Substitutions in a helical minibinder against a VOC domain-containing protein

The site on this VOC domain-containing protein posed a problem of mixed chemistry. Its strands and adjoining loops placed methionine, leucine and tryptophan side chains beside acidic, basic and hydroxyl groups. A binder had to cover the nonpolar surface without stranding the polar groups, which pay a price when they lose water and find no partner.

Target sequence: MITRFSGKEFEPPMDLKLELIMLPVSDVDRAKDFYAAAGFRVDLDKAVSQTWRAVHLTPPGSETSIMFGTGITAAVPGSVQGLYLIVSDIERAHAELVGRGVAVSEIFHDGGGVFYHGHEDGEVTHHAGGQERKPAPHPDRADYGSYATFSDPDGNGWVLQEVKERAPGR

Starting binder sequence: MAERLREIREVMLGMSPEEREAMLDRLLFAAEAPGEVEDPEGLDPLERYARSLNDPEDRRRFKIELVVLFVRVARES

Co-folded model of the target and the binder:
């Protein structure tokens, strides 16, 4: 699609949408049980042979999915870190995951006055991303400011981050 | 491979959920169990294509792409 302004031609960049992330796991059934219990929808589980099995799951409300199994990836089990899940209410998400048996960290926030979304009221210090981890949700519940973490049974790591309204250009 | 995956998608869009899953199973099996078939002309063209993939990486790629494709079609239906 071409967008035009004041006689000038402007063409927006092509969308690149993350479709699938392959997760390395050592025990496919254990991983499937973990993610299903955590609320991920099991889209498909097909074992074609002893050397190939694919389990495809989707976090609730996501267009991006994860896949693991046998013959899917050669990466070391548990070696993926930094997978972010955006939640609209970190306290509810934390309680739901804990209630489902997921070992979720305490909710925390970056204690600095440096906000990824630019909010400064009430803060006395600024930290470059992640320098200080403070307990509890961000005091103002600022978007992008509240976190919790969990890992699957193999050690693949997830981050929950609270966002109620995405910043422009999201 | 891309053209064949597009063709599979179009066929699956016209199928019932049960028919789509049956087709997925046949194609996954064909791509996993390569080898000579006694009557290759008795196979549908897409199954024949899947069995023709000799490179192990092509087989792996095709199977993963089939799963992704199947899930997408099932959601769009």
């Amino acid at each position: 699609m071409i967008t035009r302004f004041s006689g000038k031609e402007f063409e927006p960049p092509m969308d690149l949408k993350l479709e699938l992330i392959m997760l390395p796991v050592s025990d496919v059934d254990r991983a499937k049980d973990f993610y299903a219990a955590a609320g991920f929808r099991v889209d498909l589980d097909k074992a074609v042979s002893q050397t190939w099995r694919a389990v495809h799951l989707t976090p609730p409300g996501s267009e991006t999915s994860i896949m693991f199994g046998t013959g899917i990836t050669a990466a070391v089990p548990g070696s993926v870190q930094g997978l972010y899940l955006i939640v609209s209410d970190i306290e509810r998400a934390h309680a739901e995951l804990v209630g489902r048996g997921v070992a979720v960290s305490e909710i925390f926030h970056d204690g600095g006055g440096v906000f990824y979304h630019g909010h400064e009221d009430g803060e006395v210090t600024h930290h470059a991303g992640g320098q200080e981890r403070k307990p509890a949700p961000h005091p103002d519940r600022a978007d992008y400011g509240s976190y919790a973490t969990f890992s699957d049974p193999d050690g693949n790591g997830w981050v929950l981050q609270e966002v109620k309204e995405r910043a422009p250009g999201r | 491979m891309a053209e064949r995956l597009r063709e599979i998608r179009e066929v699956m869009l016209g199928m019932s959920p049960e028919e789509r899953e049956a087709m997925l199973d046949r194609l996954l099996f064909a791509a996993e169990a390569p080898g000579e078939v006694e009557d290759p002309e008795g196979l549908d063209p897409l199954e024949r294509y899947a069995r023709s993939l000799n490179d192990p990486e092509d087989r792996r790629r095709f199977k993963i792409e089939l799963v992704v494709l199947f899930v997408r079609v099932a959601r769009e239906s």

Every structure here was a model of the target with its binder, and every outcome was a prediction drawn from such models rather than a measurement.

The 77-residue binder met the target with two helices. Helix 2 ran past target K46, V48 and S49, while helix 4 crossed target M22, L44, W52, H56 and M67 and reached the charged residues E19 and D43. Each step made one or two substitutions in the best design so far and was compared with it.

Step 1. E32N left predicted binding about the same. On binder helix 2, the glutamate had touched target V48 and S49 and hydrogen-bonded to S49 and T51. The shorter, neutral asparagine kept the V48 contact and the bond to S49, which suggested that neither the charge nor the bond to T51 was essential. The starting design was retained.

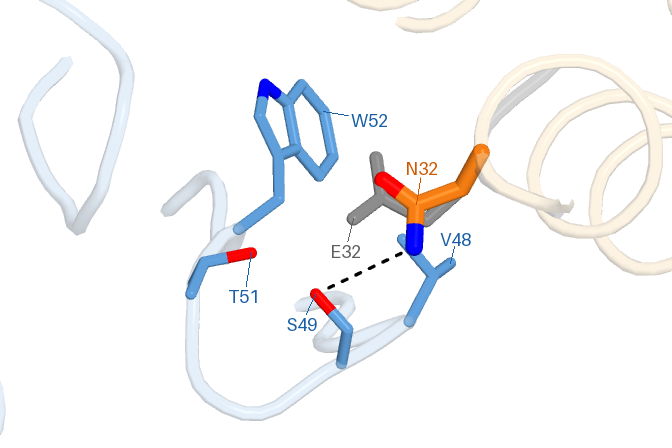
Binder substitution E32N near target V48, S49, T51 and W52, with the old side chain gray, the new one orange and the target's residues blue. These views use one predicted model apiece and draw its polar contacts as dashes; a bond that most other predictions lack is treated as absent in the text.

Step 2. With I64W, computed binding went down sharply. The isoleucine on binder helix 4 had rested against target M22 and M67. Tryptophan kept both and reached target I72, but binder V68 lost contact with target E19. The bulky indole may have displaced the helix, and it was not kept.

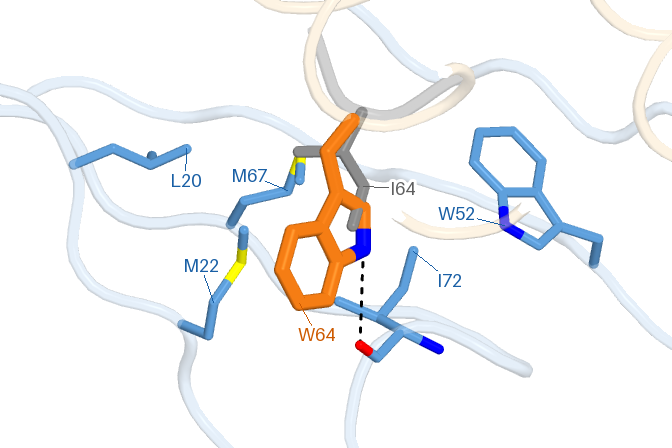
Binder substitution I64W with target L20, M22, W52, M67 and I72.

Step 3. V68Y ranked worse. The valine on helix 4 had lain against target E19, whereas tyrosine also hydrogen-bonded to it and touched target L20. Nearby, binder I64 gained target I72, and binder V67 gained target W52 and A54 while losing H56. The added contacts did not explain the decline, though the rearrangement hinted that the ring was awkward to accommodate. Valine stayed.

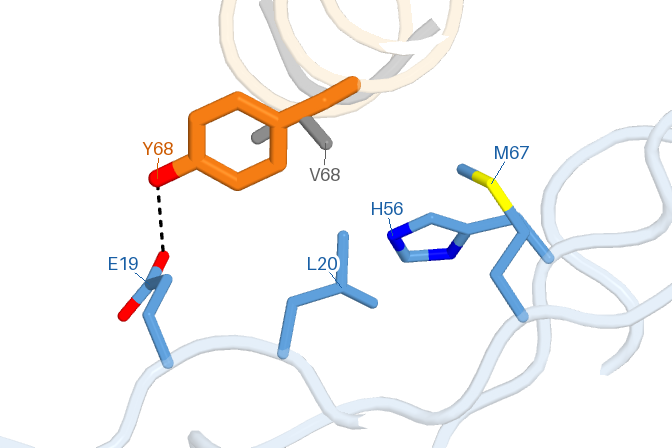
Binder substitution V68Y with target E19, L20, H56 and M67.

Step 4. Predicted affinity was essentially unchanged by F29M. The phenylalanine on helix 2 had only grazed target V48, and methionine made no lasting contact with the target. The position seemed too peripheral for this exchange to matter, and the starting design remained the reference.

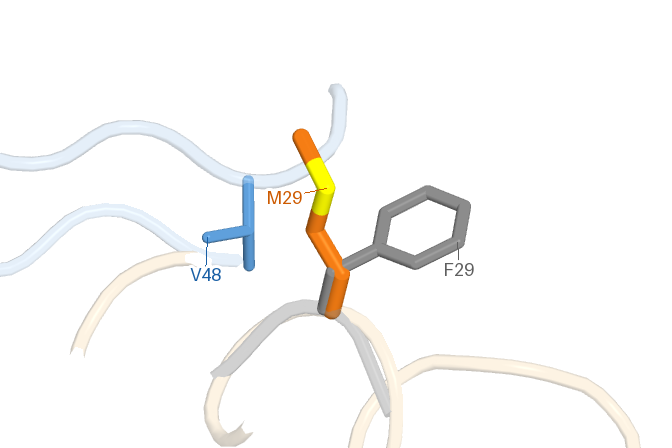
Binder substitution F29M beside target V48.

Step 5. A30I/R60F was predicted to improve binding. Position 30 on helix 2 stayed clear of the target with either residue. On helix 4, the arginine's hydrogen bond to the backbone of target I72 gave way to nonpolar contact between phenylalanine and I72. Covering that hydrophobic residue was the likelier source of the gain, but the substitutions were not tested separately. Both were carried forward in the new best design so far.

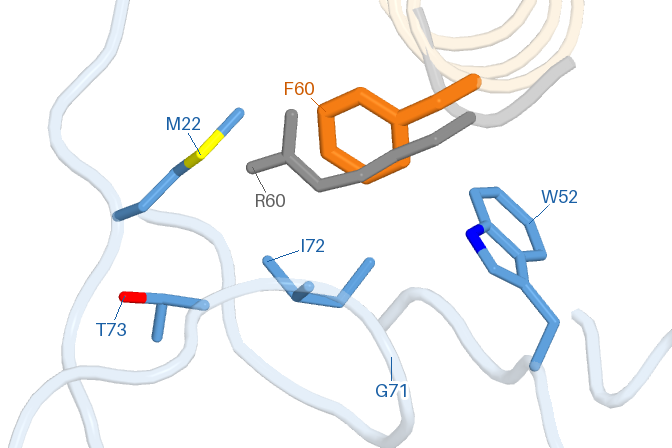
Binder substitution R60F with target M22, W52, G71, I72 and T73.

Step 6. L24I ranked about level with the best design so far. The leucine on helix 2 had brushed target K46, and isoleucine brushed both K46 and L44. Binder E21 lost its packing against K46 at no evident cost. This marginal position apparently accepted either isomer, and leucine was retained.

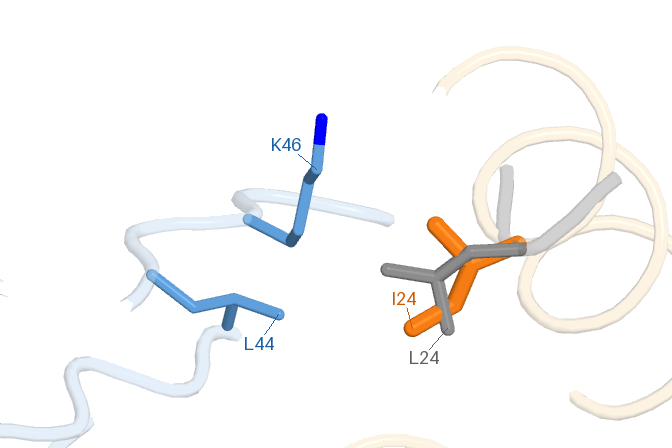
Binder substitution L24I beside target L44 and K46.

Step 7. Predicted binding was much weaker with E21Q/R72E. On helix 2, glutamine gave up the salt bridge from binder E21 to target K46 and hardly reached the lysine. On helix 4, the bridge from binder R72 to target E19 was replaced by two neighboring negative charges. Lost attraction and new repulsion could both have contributed, in unknown shares. The pair was dropped.

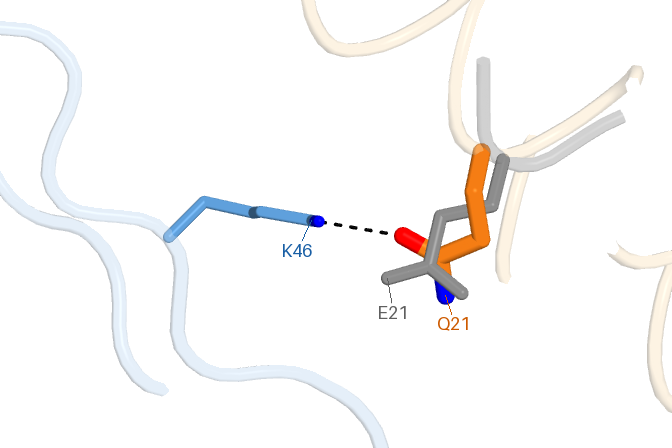
Binder substitution E21Q beside target K46.

Step 8. E21L was predicted to impair binding. Leucine could not form the glutamate's salt bridge and made only glancing contact with target K46, although binder L24 now settled against target L44. With no second substitution involved, this pointed more directly to the value of an acid facing the lysine. E21 was kept.

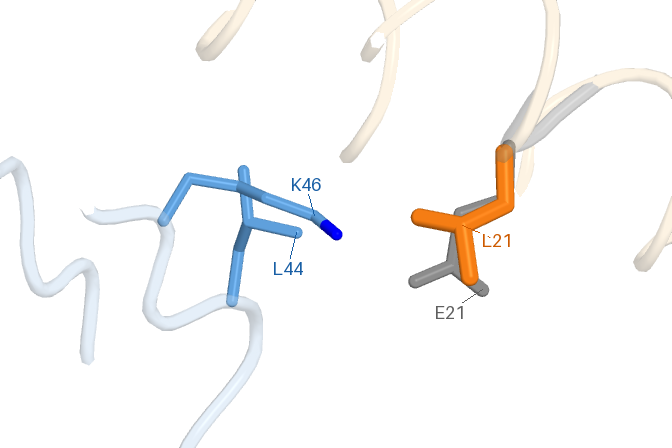
Binder substitution E21L beside target L44 and K46.

Step 9. Predicted affinity fell with I64L. Leucine touched target M22 and M67 just as isoleucine had, but binder V68 again lost target E19, as it had with tryptophan at position 64. Since leucine and isoleucine are the same size, the result suggested that shape mattered too, perhaps through the way a branch near the backbone seated the helix. Isoleucine remained.

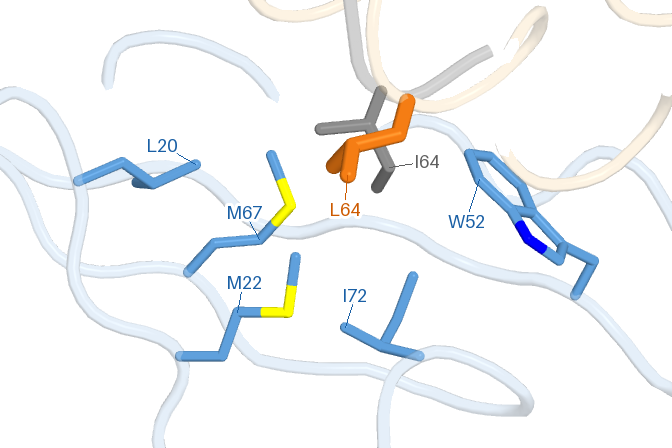
Binder substitution I64L with target L20, M22, W52, M67 and I72.

Step 10. L28N/V68P ranked far worse. Binder L28 had covered target K46 and V48, and binder V68 had met target E19. The variant could not be placed reliably on the target, so its contacts were unknown. Asparagine removed nonpolar surface from helix 2, and proline, lacking a backbone NH, probably disturbed helix 4. Either might have been responsible, and neither was kept.

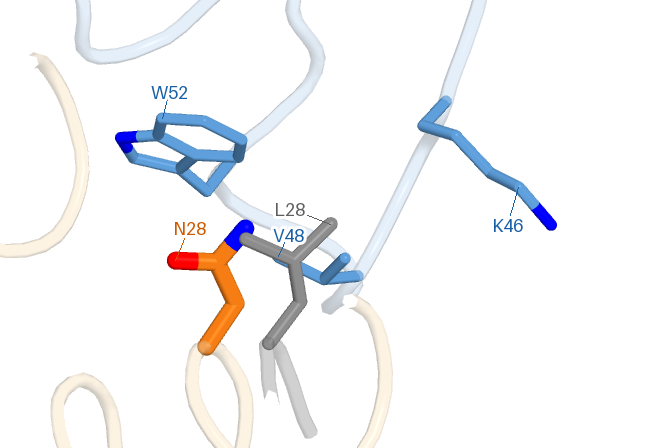
Binder substitution L28N with target K46, V48 and W52.

Step 11. Computed binding went down steeply with K63Y. The lysine on helix 4 had lain along target W52. Tyrosine kept that contact and added target V48, while binder L24 gained target L44 and binder E32 lost its hydrogen bond to target T51. That bond had seemed dispensable in step 1, so the contacts offered little explanation. Loss of the charge or a poor fit of the rigid ring was possible. Lysine stayed.

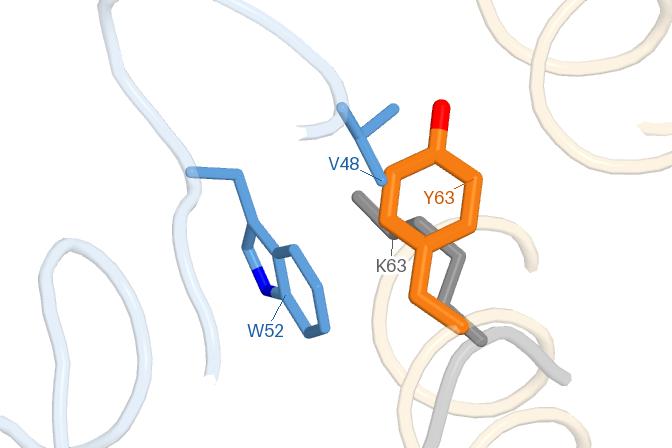
Binder substitution K63Y with target V48 and W52.

Step 12. With V67I, predicted affinity rose. The valine in helix 4 had touched target L44, H56 and M67, and isoleucine kept these while extending to W52. Binder F60 also gained target M22 and W52, and binder I64 gained W52, although binder E32 lost its bond to target T51. One extra carbon seemed to fill spare room and tighten the hydrophobic cluster while preserving valine's branching. This became the best design so far, carrying A30I/R60F/V67I.

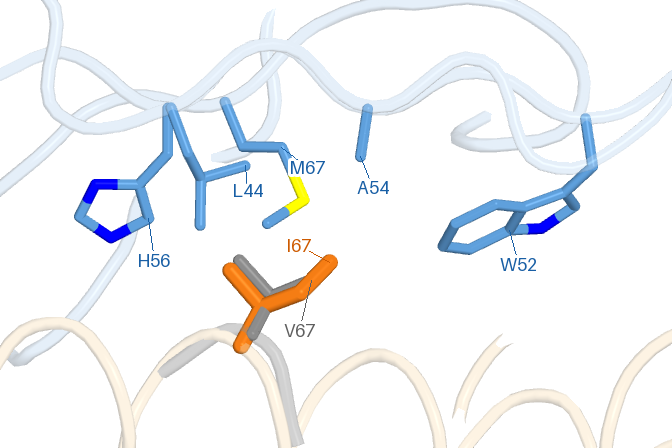
Binder substitution V67I with target L44, W52, A54, H56 and M67.

Step 13. L24P was predicted to impair binding severely. Leucine had skimmed target L44 and K46, and proline skimmed only K46. Binder E21 exchanged its packing against K46 for a backbone hydrogen bond, binder E32 lost its packing against target S49, and binder F60 lost target W52. Because isoleucine had been tolerated here, these scattered changes suggested that proline distorted helix 2. It was discarded.

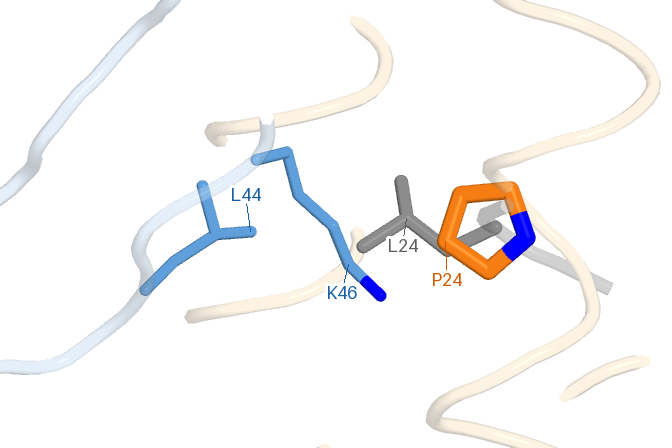
Binder substitution L24P beside target L44 and K46.

Step 14. K63L made predicted binding weaker. Leucine touched target W52 as lysine had, so the contacts did not account for the difference. Like tyrosine, however, leucine lacked a positive charge and a long flexible chain. Lysine can lay that chain along an indole while its amine stays solvated or interacts with the ring, which may have favored it. K63 was retained.

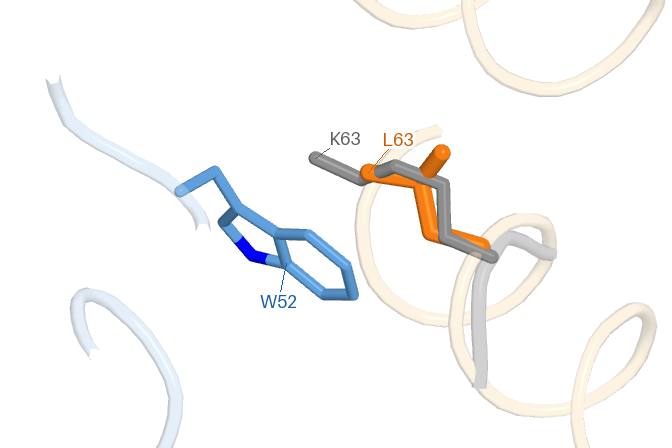
Binder substitution K63L beside target W52.

Step 15. D25W/K63V ranked much worse. Binder D25 on helix 2 had formed a salt bridge with target K46, and binder K63 had flanked target W52. No dependable bound arrangement emerged for the variant. Removing an acid beside the target's lysine and again replacing K63 were both plausible causes, but they could not be separated. The pair was set aside.

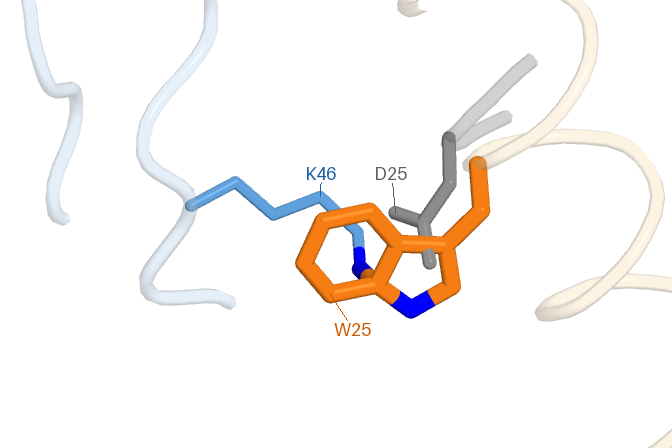
Binder substitution D25W beside target K46.

Step 16. Predicted affinity fell substantially with I64A. Isoleucine had by then been nestled among target M22, W52 and M67, whereas alanine scarcely reached the methionines and missed W52. It probably left a gap in the hydrophobic cluster. A larger residue, an isomer and a smaller residue had each done worse than isoleucine, which stayed.

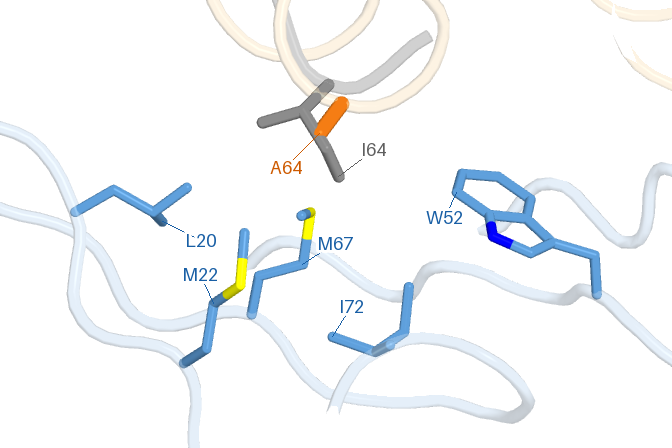
Binder substitution I64A with target L20, M22, W52, M67 and I72.

Step 17. E32F gave far weaker predicted binding. Phenylalanine touched target V48, S49 and W52 as the glutamate had, but could not hydrogen-bond to S49. Elsewhere, binder L24 gained packing against target K46, and binder R72 lost a hydrogen bond to the backbone of target E63. Asparagine had preserved the S49 bond and been tolerated, so this edge of the site appeared to need a polar partner, though the ring's bulk may also have counted. E32 was kept.

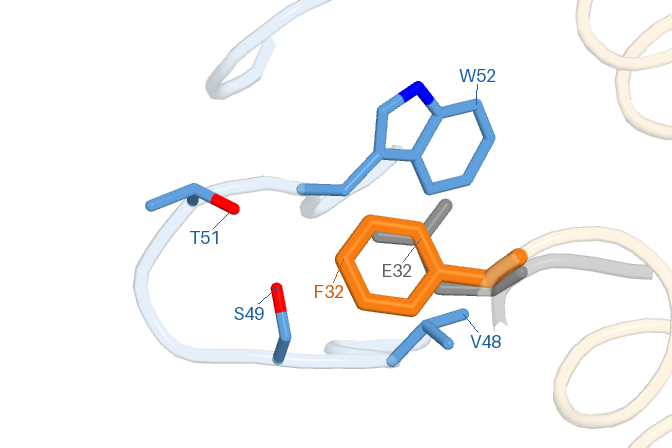
Binder substitution E32F with target V48, S49, T51 and W52.

Step 18. Computed binding went down markedly with D25E/F60A. Glutamate at binder position 25 preserved the packing and salt bridge with target K46. Alanine at position 60 lost the phenylalanine's contacts with target M22, W52 and I72. Binder I64 also lost target W52 and M67, and binder R72 lost its bond to the target E63 backbone, while binder L28 gained W52. Removal of the ring was the more likely cause, although D25E was never tested alone. Neither substitution was adopted.

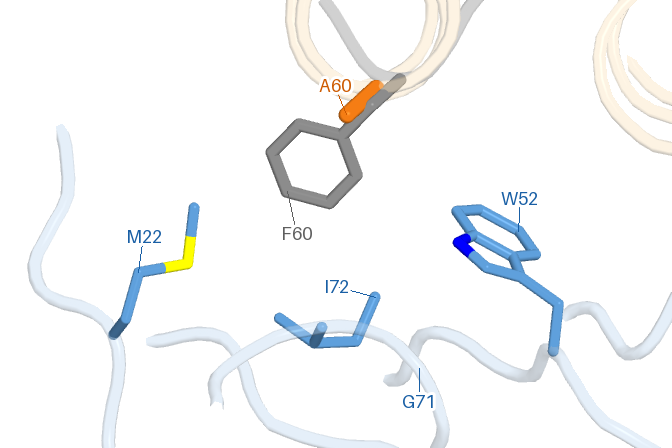
Binder substitution F60A with target M22, W52, G71 and I72.

The best design overall was the one from step 12, with A30I/R60F/V67I. It ranked far better than the starting design, and its interface was modeled with confidence.

Final binder sequence: MAERLREIREVMLGMSPEEREAMLDRLLFIAEAPGEVEDPEGLDPLERYARSLNDPEDRFRFKIELIVLFVRVARES

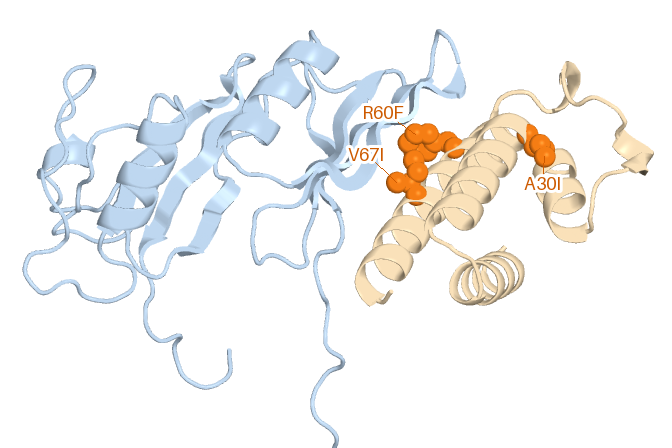
The whole final complex, with the target pale blue, the binder pale orange and the side chains that differ from the start shown as orange spheres.

The predictions favored a closely fitted hydrophobic center on binder helix 4, in which F60, I64 and I67 together covered target M22, L44, W52, H56, M67 and I72. The preference for isoleucine at 64 and 67 rested on single substitutions, while that for an aromatic ring at 60 rested on paired ones. Beside this center, lysine was preferred at binder position 63 against target W52, and valine did better than tyrosine at 68. Binder L28, F70 and V71 added nonpolar contact, but their individual worth was not established.

Around the center, the predictions favored complementary polar groups: acids at binder positions 21 and 25 facing target K46, a hydrogen-bonding side chain at 32 for target S49, and arginine at 72 facing target E19. Of the charge pairs, only that of E21 was probed by a single substitution. Binder R75, never varied, formed a salt bridge with target D43 and hydrogen bonds to T58 and S65, despite lying near the positive R41. Binder positions 24 and 29 tolerated conservative exchanges.

The models argued against proline within the contacting helices, an acid facing target E19, shrinking or overfilling the hydrophobic center, and nonpolar replacements for the polar contacts at binder positions 21, 32 and 63. Extra contact alone did not ensure stronger predicted binding, since the aromatic rings tried at 63, 64 and 68 all reached more of the target and still ranked worse.